# Fitting nanobody side chains to a Pop8-like protein

The target, a Ribonucleases P/MRP subunit Pop8-like domain-containing protein from *Arctia plantaginis*, posed a problem of mixed chemistry. Its largely helical site placed aliphatic and aromatic side chains beside positively charged arginine and lysine, with a short stretch of strand nearby. A binder had to cover the greasy surface while accommodating polar groups that are costly to take out of water.

Target sequence: MSSQYYYLDIETSTELNALTVRRSIEVAAKSIFGECGAAELNVDVLRSEGRRALLRVHEEKLRKLWAALTLAASELRVLKHSPSLQALI

Starting binder, a nanobody of 119 residues: EVQLVESGGGVVQPGGSLRLSCAASGSISDIRVMAWYRQAPGKQRELVALIVDGEPYNSADSVKGRFTISRVNAKDTVYLQMNSLRPEDTALYYCYMLQIREYGQDHYWGQGTLVTVSS

Backbone model:
């Protein structure tokens, strides 16, 4: 099966830039999956404006990323996800 | 309305073991994220262990090596095996399931089962 990307539209509790969003995700993922497991997520922050950010992750890592955001990253909340970037713009 | 039902809590001596279980009262399709939380009196709720796509992941540091989460694939039943229990493990333990949907997500919580570790 080919790996494909999924895109997540997330809300942040305050205005965060892309680096801070990435750091929050890394901290959350490390707390659950350890350092190696967090690195394997390979999450891209494609855009961060105001209290919204757009993430990209491989399909097989989607549920791990979602779990990290929901269970360990209280300042980030998933709003939508899609295999189509266009559906989220 | 679907609810999660925990069982297996009780009173146990330090060093003892308990096995908690959690099952849905109805049908919940395609649940891929399941977890156990606990909350001691006066403390914040904390994540103890989770399963993502059938793979179990870390307990809180304080329970590492002592607690194991597992799942029965034929049913949406999740277990928490707790070994080498300590008084600080005394808490209300909650089951949690996350259903990911195309346009959102649903969160399911149990009412909790009490674990008391005391001599």
């Amino acid at each position: 099966m080919s790996s494909q990307y999924y895109y997540l539209d997330i809300e942040t509790s305050t205005e965060l830039n892309a680096l801070t969003v990435r750091r929050s995700i890394e901290v959350a993922a490390k707390s659950i999956f350890g350092e190696c497991g967090a690195a394997e997520l390979n999450v891209d922050v494609l855009r961060s404006e105001g209290r919204r950010a757009l993430l990209r992750v491989h399909e097989e890592k989607l549920r791990k990323l979602w779990a990290a955001l929901t269970l360990a990253a209280s300042e980030l909340r998933v709003l939508k996800h899609s295999p189509s970037l266009q559906a989220l713009i | 309305e679907v609810q999660l039902v925990e069982s297996g809590g009780g009173v146990v001596q330090p060093g003892g073991s308990l096995r908690l279980s959690c099952a849905a009262s109805g049908s919940i399709s395609d649940i891929r994220v399941m977890a156990w939380y606990r909350q001691a009196p006066g403390k914040q709720r904390e994540l103890v262990a989770l399963i993502v796509d059938g793979e179990p992941y870390n307990s809180a540091d304080s329970v590492k090596g002592r607690f194991t989460i597992s799942r029965v694939n034929a049913k949406d039943t999740v277990y928490l095996q707790m070994n080498s229990l300590r008084p600080e493990d005394t808490a209300l333990y909650y089951c949690y399931m996350l259903q990911i949907r195309e346009y959102g997500q649903d969160h399911y919580w149990g009412q909790g089962t009490l674990v008391t570790v005391s001599s």

All structures and all shifts in binding were computed predictions, and none was checked by measurement. Each design was compared with the reference, meaning the best design up to that point. Residues are numbered sequentially along each chain, without an antibody numbering scheme, and belong to the binder unless identified as the target's.

## 1. Asp30→Asn/Asp53→Lys

In the starting design, Asp30 in CDR1 only grazed target Arg63, while Asp53 in CDR2 lay against that arginine and formed a salt bridge with it. The double change was predicted to weaken binding greatly and was discarded.

No reliable bound arrangement emerged. Placing a positive lysine beside the arginine probably turned attraction into repulsion, although the effects of the two changes could not be separated.

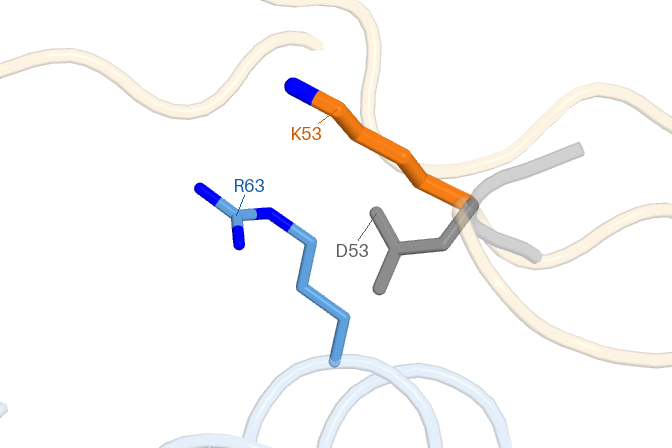
Asp53→Lys overlaid on the reference pose near target Arg63, with the old side chain gray, the new one orange and the target's residues blue. Throughout, dashed lines are the polar contacts of just the one model drawn; the text follows the consensus of the predictions, so the two can differ.

## 2. Gln105→Met

Gln105 in CDR3 rested against target Trp66 and hydrogen-bonded both to it and to the backbone of target Val78. Methionine came out behind in the prediction, so the reference stood.

The variant could not be placed with confidence. Methionine gave up glutamine's polar groups while keeping its bulk, and perhaps a long side chain fitted poorly here without hydrogen bonds to compensate.

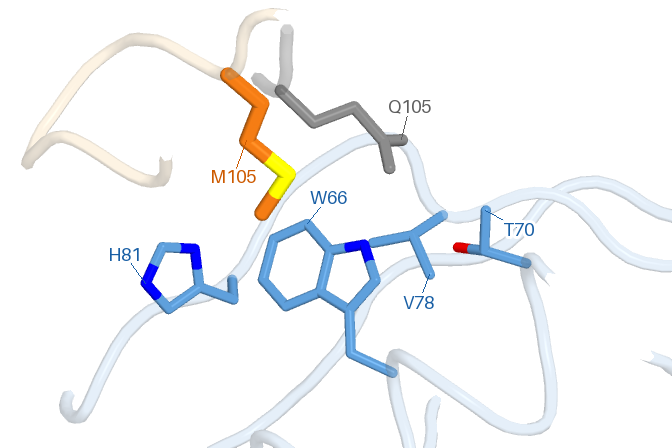
Gln105→Met overlaid on the reference pose, with target Trp66, Thr70, Val78 and His81.

## 3. Val33→Leu

Val33 in CDR1 sat against the small side chain of target Ala67. Lengthening it to leucine was predicted to be neutral, and valine stayed.

Leucine touched the same alanine. Elsewhere, Asp30 gained a backbone hydrogen bond to target Arg63 and Leu98 met target Trp66, while Asp53 lost its packing against the arginine. A little extra aliphatic volume was apparently tolerated without benefit.

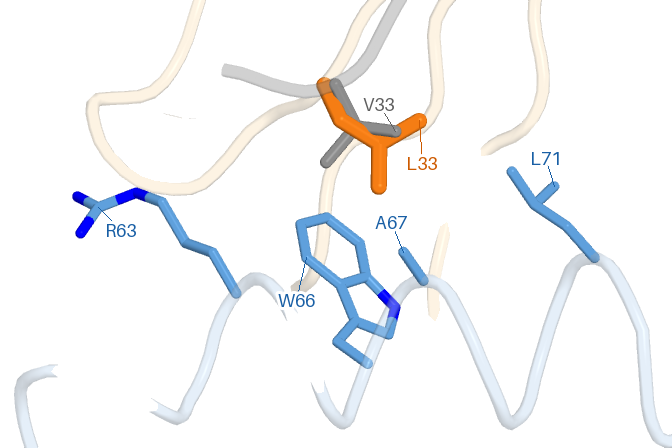
Val33→Leu with target Arg63, Trp66, Ala67 and Leu71.

## 4. Tyr57→Leu

Tyr57 in CDR2 leaned on target Phe33 and hydrogen-bonded to target Lys64. The leucine design was predicted to bind far worse and was dropped.

It yielded no trustworthy pose. Leucine removed both ring and hydroxyl, and its branched shape may have been a poor substitute for a flat aromatic surface beside the phenylalanine.

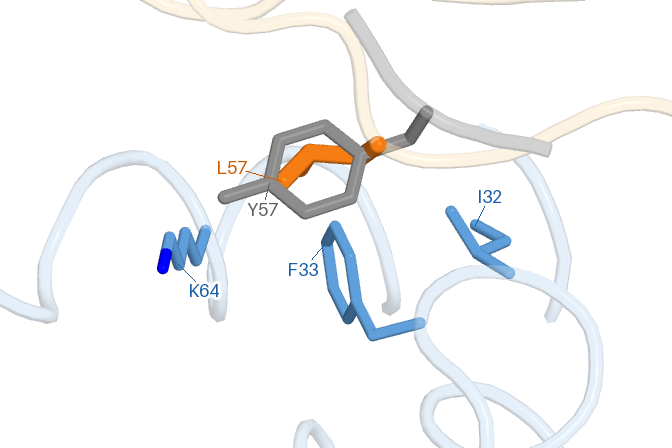
Tyr57→Leu superimposed on the reference pose, with target Ile32, Phe33 and Lys64.

## 5. Val52→Gln

Val52 in CDR2 was nestled among target Phe33, Arg63 and Lys64. Glutamine was predicted to be strongly deleterious and was not kept.

How this variant would sit remained uncertain. Arginine and lysine have hydrocarbon stems beneath their charged tips, so together with the phenylalanine they plausibly formed a nonpolar recess unsuited to an amide.

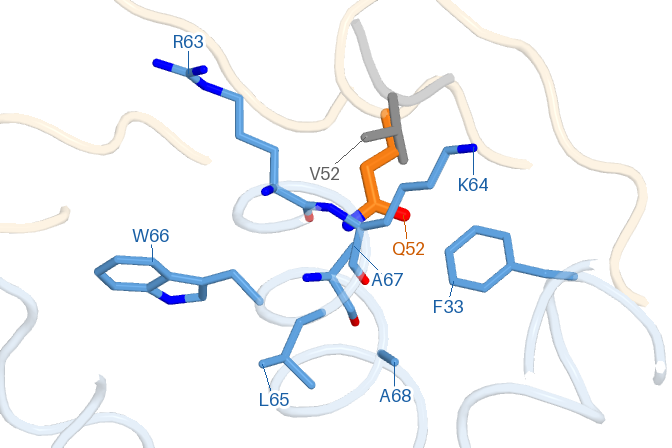
Val52→Gln overlaid on the reference pose, with target Phe33 and Arg63 through Ala68.

## 6. Val52→Phe

The same valine, in contact with target Phe33, Arg63 and Lys64, next became an aromatic residue. This design came out about level in the prediction, leaving the reference unchanged.

Phenylalanine kept those partners and added target Ala67. Ile100 also reached that alanine, Val33 shifted from it to target Leu71, and Asp53 lost its packing and salt bridge with target Arg63. The added nonpolar contact may have been offset by these losses.

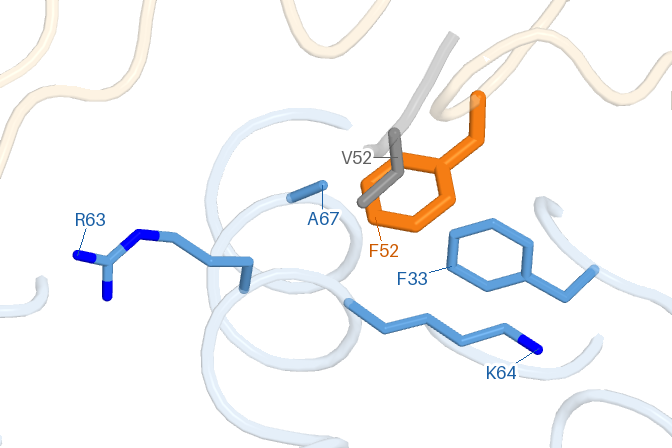
Val52→Phe among target Phe33, Arg63, Lys64 and Ala67.

## 7. Leu50→Tyr

Leu50 in CDR2 made hydrophobic contact with target Ile32 and Leu71. Tyrosine was predicted to strengthen binding, and this design became the reference.

Tyr50 preserved both contacts and added a hydrogen bond to the backbone of target Ile32. The likely advantage was a ring that covered the greasy patch while carrying a hydroxyl to a polar partner. Nearby, Val33 gained target Leu71 and Val52 traded target Arg63 for Ala67. Leu47 lost target Ile32, and Tyr57 lost its hydrogen bond to target Lys64, which suggested that this bond was dispensable.

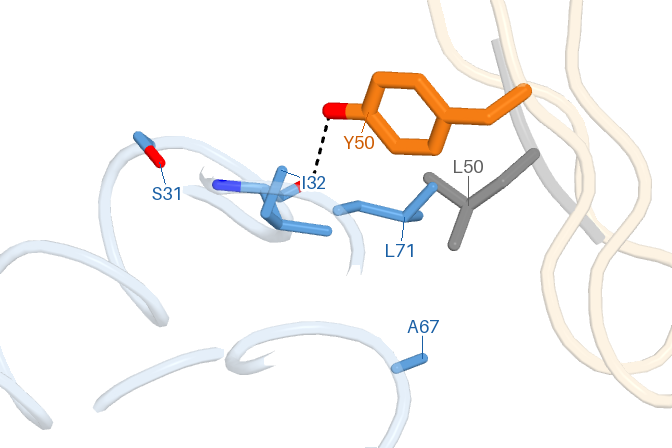
Leu50→Tyr with target Ser31, Ile32, Ala67 and Leu71.

## 8. Val33→Phe

With Tyr50 in place, Val33 touched target Ala67 and Leu71. Phenylalanine came out far behind in the prediction and was rejected.

The ring met the same residues. Around it, Asp30 and Val52 gained contact with target Arg63 and Leu98 with target Trp66, while Arg32 lost its packing on the arginine and Val52 left target Ala67. These exchanges did not explain so large a loss, though crowding by the rigid ring was a possible cause.

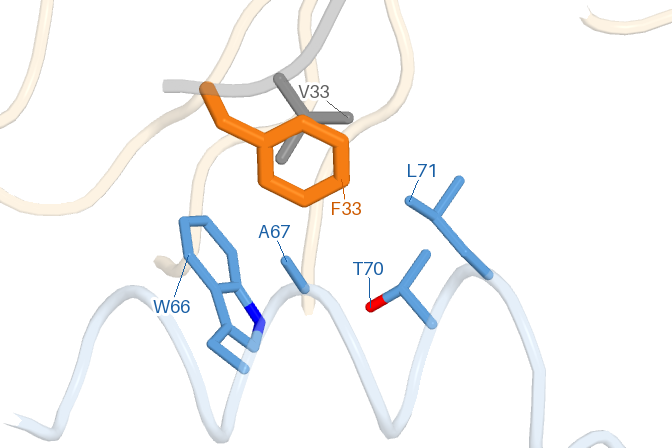
Val33→Phe with target Trp66, Ala67, Thr70 and Leu71.

## 9. Glu102→Gln

Glu102 in CDR3 made a backbone hydrogen bond to target His81. Removing its charge left predicted binding about the same, and glutamate was retained.

Gln102 made the same bond. Because the contact ran through the main chain, it was probably indifferent to the choice between acid and amide.

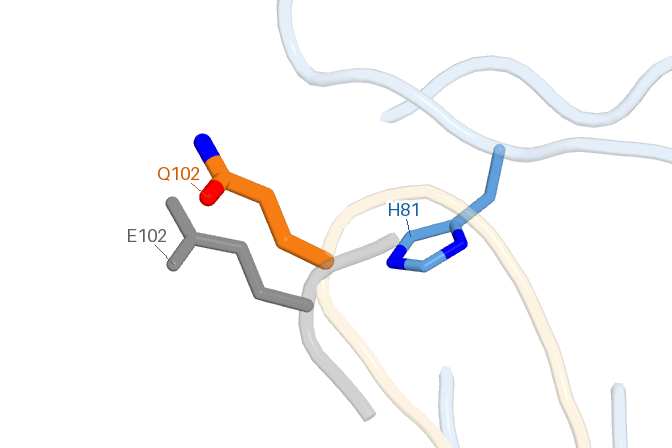
Glu102→Gln beside target His81.

## 10. Tyr96→Arg

Tyr96 in CDR3 lay across target Thr70 and Leu71. The change to arginine was predicted to weaken binding and was not carried forward.

Arg96 merely brushed the threonine and no longer reached the leucine, although Ile100 gained contact with target Arg63. A flexible, charged side chain seemed a poor cover for this mostly nonpolar surface.

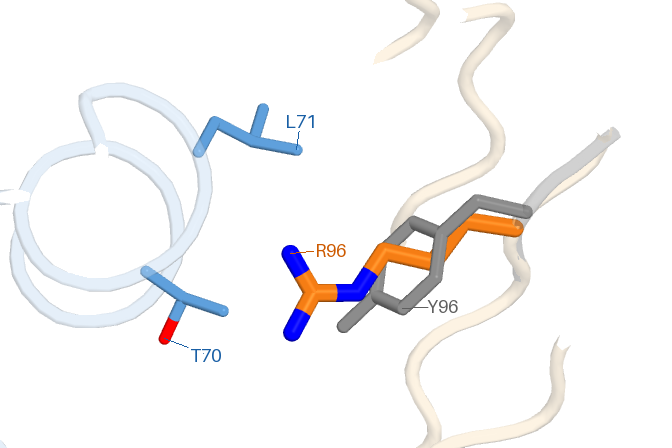
Tyr96→Arg with target Thr70 and Leu71.

## 11. Gln105→Ala

Gln105 still lay against target Trp66, with hydrogen bonds to that residue and to the backbone of target Val78. The alanine design was predicted to bind better and became the reference.

Ala105 kept the tryptophan contact without either hydrogen bond. Ile100 gained target Arg63, and Leu98 lost target Thr70. Glutamine's bonds may not have repaid the cost of immobilizing it and stripping away its water. Taken with the methionine result, this suggested that small size suited the position.

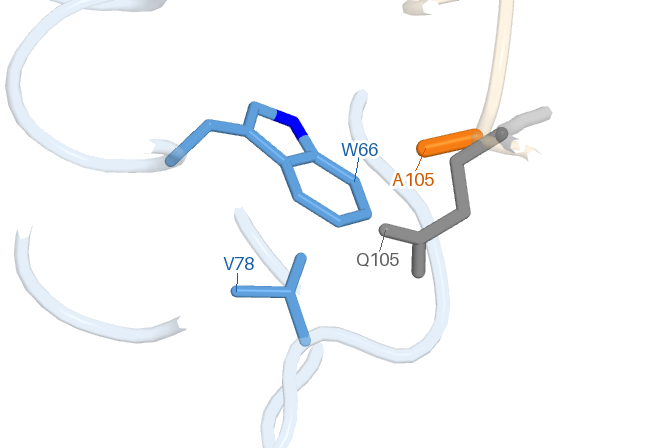
Gln105→Ala with target Trp66 and Val78.

## 12. Ile100→Phe

Ile100 in CDR3 now bridged target Arg63 and Trp66. Phenylalanine was predicted to be deleterious, so isoleucine remained.

The ring had the same partners, so the contacts offered no explanation. The branched aliphatic shape may simply have fitted the space better.

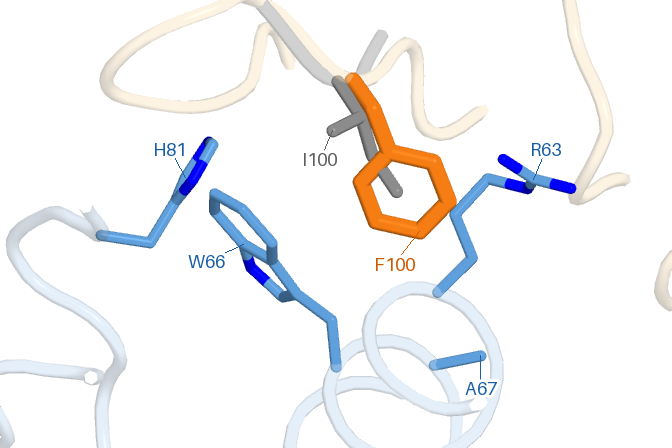
Ile100→Phe with target Arg63, Trp66, Ala67 and His81.

## 13. Ile31→Asn/Asp53→Glu

Ile31 in CDR1 had no consistent contact with the target, and Asp53 formed a salt bridge with target Arg63. Together, the changes were predicted to strengthen binding greatly, and both entered the reference.

Asn31 hydrogen-bonded to target Arg63, while the longer Glu53 lay along target Arg63 and Lys64 and formed a salt bridge with the lysine. Arg32 no longer pressed its positive charge close to the target arginine. Val33 exchanged target Leu71 for Arg63, and Leu98 regained target Thr70. Giving each basic residue a partner while easing repulsion probably helped, but neither change could be credited alone.

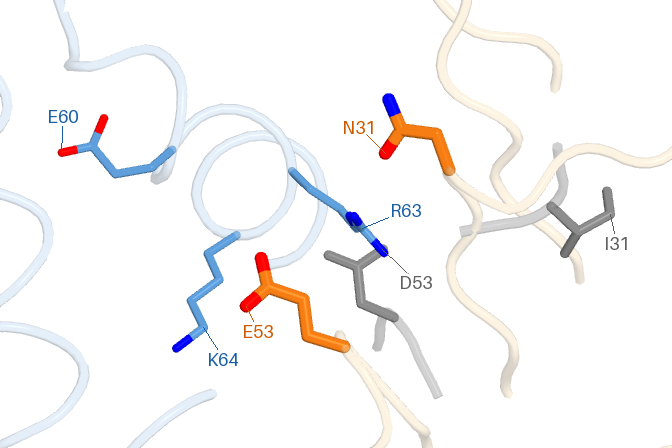
Ile31→Asn/Asp53→Glu with target Glu60, Arg63 and Lys64.

## 14. Gly104→Asp

Gly104 in CDR3 made only glancing contact with target Trp66, Lys80 and His81. Aspartate was predicted to be neutral and was not adopted.

Asp104 skimmed target Trp66, Leu79 and His81 and formed no salt bridge with target Lys80. The position was probably too loosely engaged for the added charge to matter.

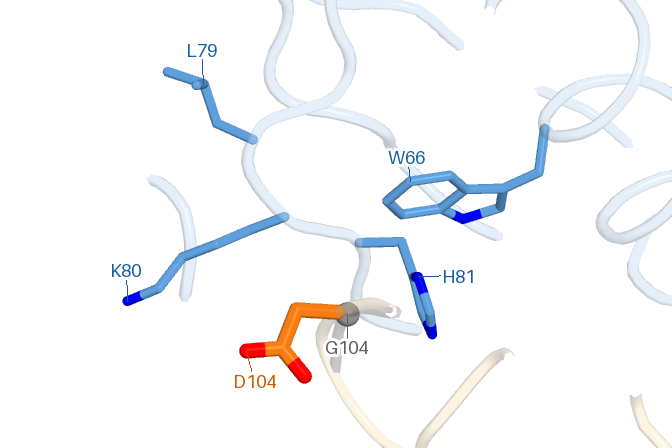
Gly104→Asp with target Trp66, Leu79, Lys80 and His81.

## 15. Val33→Ser

In this reference, Val33 rested against target Arg63 and Ala67. With serine there, the nanobody was predicted to bind far worse, and the change was discarded.

No dependable complex was available to inspect. Serine presumably supplied too little nonpolar surface. Since leucine had been tolerated and phenylalanine had not, the position appeared to favor a medium-sized aliphatic side chain.

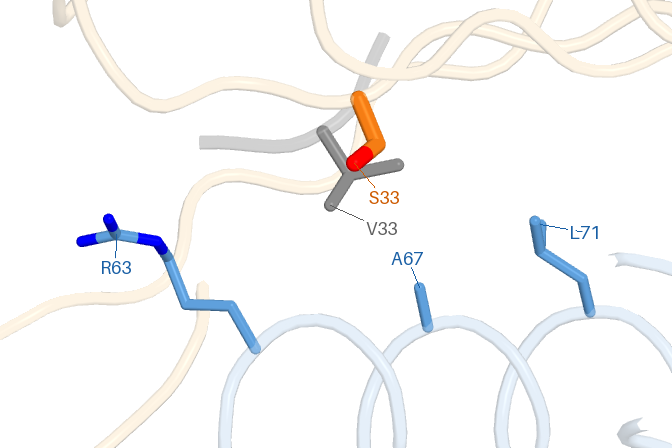
Val33→Ser superimposed on the reference pose, with target Arg63, Ala67 and Leu71.

## 16. Tyr50→Leu/Ala105→Pro

Tyr50 covered target Ile32 and Leu71 and hydrogen-bonded to the isoleucine's backbone, while Ala105 touched target Trp66. This pair came out far behind in the prediction, and the reference held.

Leu50 contacted target Ile32 and Phe33 without the hydrogen bond, and Pro105 still met the tryptophan. Packing also shifted at Val33, Leu47 and Val52. The loss agreed with the earlier preference for tyrosine at position 50, but proline's restricted backbone could also have contributed.

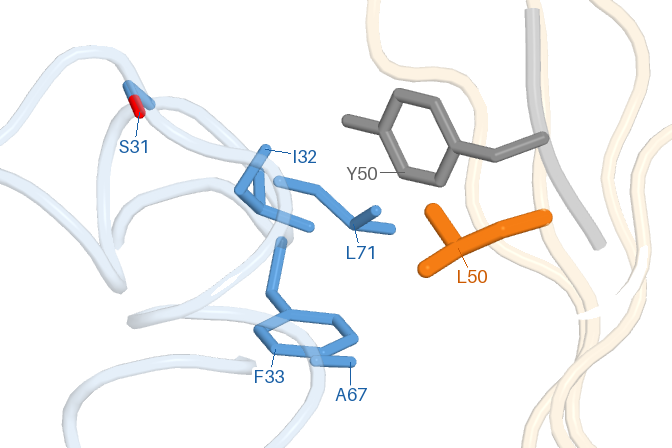
Tyr50→Leu with target Ser31, Ile32, Phe33, Ala67 and Leu71.

## 17. Glu53→Trp

Glu53 ran alongside target Arg63 and Lys64, pairing its charge with the lysine. Tryptophan was predicted to weaken binding sharply and was not kept.

Trp53 lay against target Arg63 and made a backbone hydrogen bond to it, but the salt bridge disappeared. Glu55 came into contact with target Lys64, and Tyr57 parted from target Phe33. Lost charge pairing and disturbed aromatic packing were the likely costs.

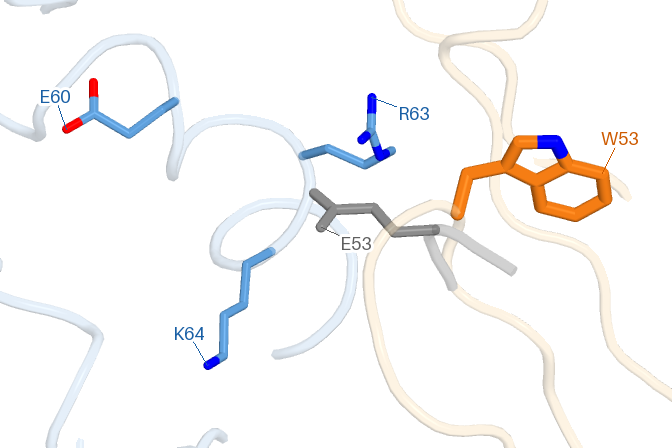
Glu53→Trp with target Glu60, Arg63 and Lys64.

## The final design and what the target favored

Design 13 was the best overall. It carried Ile31→Asn/Leu50→Tyr/Asp53→Glu/Gln105→Ala and was predicted to bind far better than the starting nanobody, with a confidently modelled interface.

Final sequence: EVQLVESGGGVVQPGGSLRLSCAASGSISDNRVMAWYRQAPGKQRELVAYIVEGEPYNSADSVKGRFTISRVNAKDTVYLQMNSLRPEDTALYYCYMLQIREYGADHYWGQGTLVTVSS

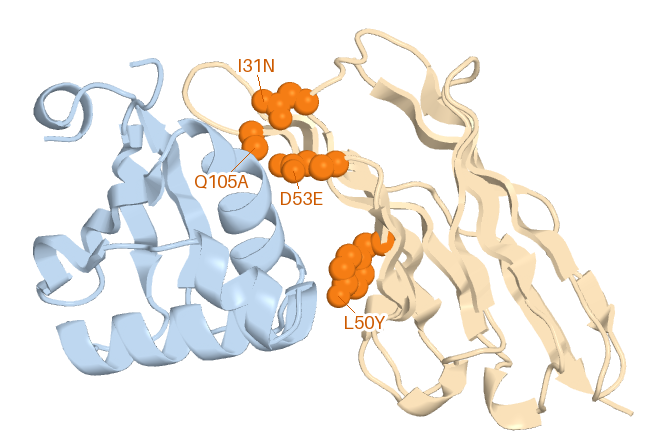
The whole final complex, with the target pale blue, the binder pale orange and the side chains that differ from the start as orange spheres.

The predictions favored a hydrophobic core over target Ile32, Phe33, Ala67 and Leu71. It called for tyrosines at binder positions 50, 57 and 96, with Tyr50 also bonding to the target backbone, a medium aliphatic residue at 33 and a nonpolar one at 52. Framework Tyr37 and Leu47 also touched this patch but were never varied. Against target Trp66, alongside Leu98, the preferred residues were a branched Ile100 and a small Ala105.

For target Arg63 and Lys64, the favored combination was a neutral hydrogen-bonding partner at binder position 31 and an acid at 53. Binder residues 101 to 103 held target His81 through backbone hydrogen bonds, and the charge changes tried at 102 and 104 made little predicted difference.

The predictions argued against polar or charged replacements at binder positions 33, 52 and 96, phenylalanine at 33 or 100, leucine at 57, methionine at 105 and designs that gave up the acid at 53.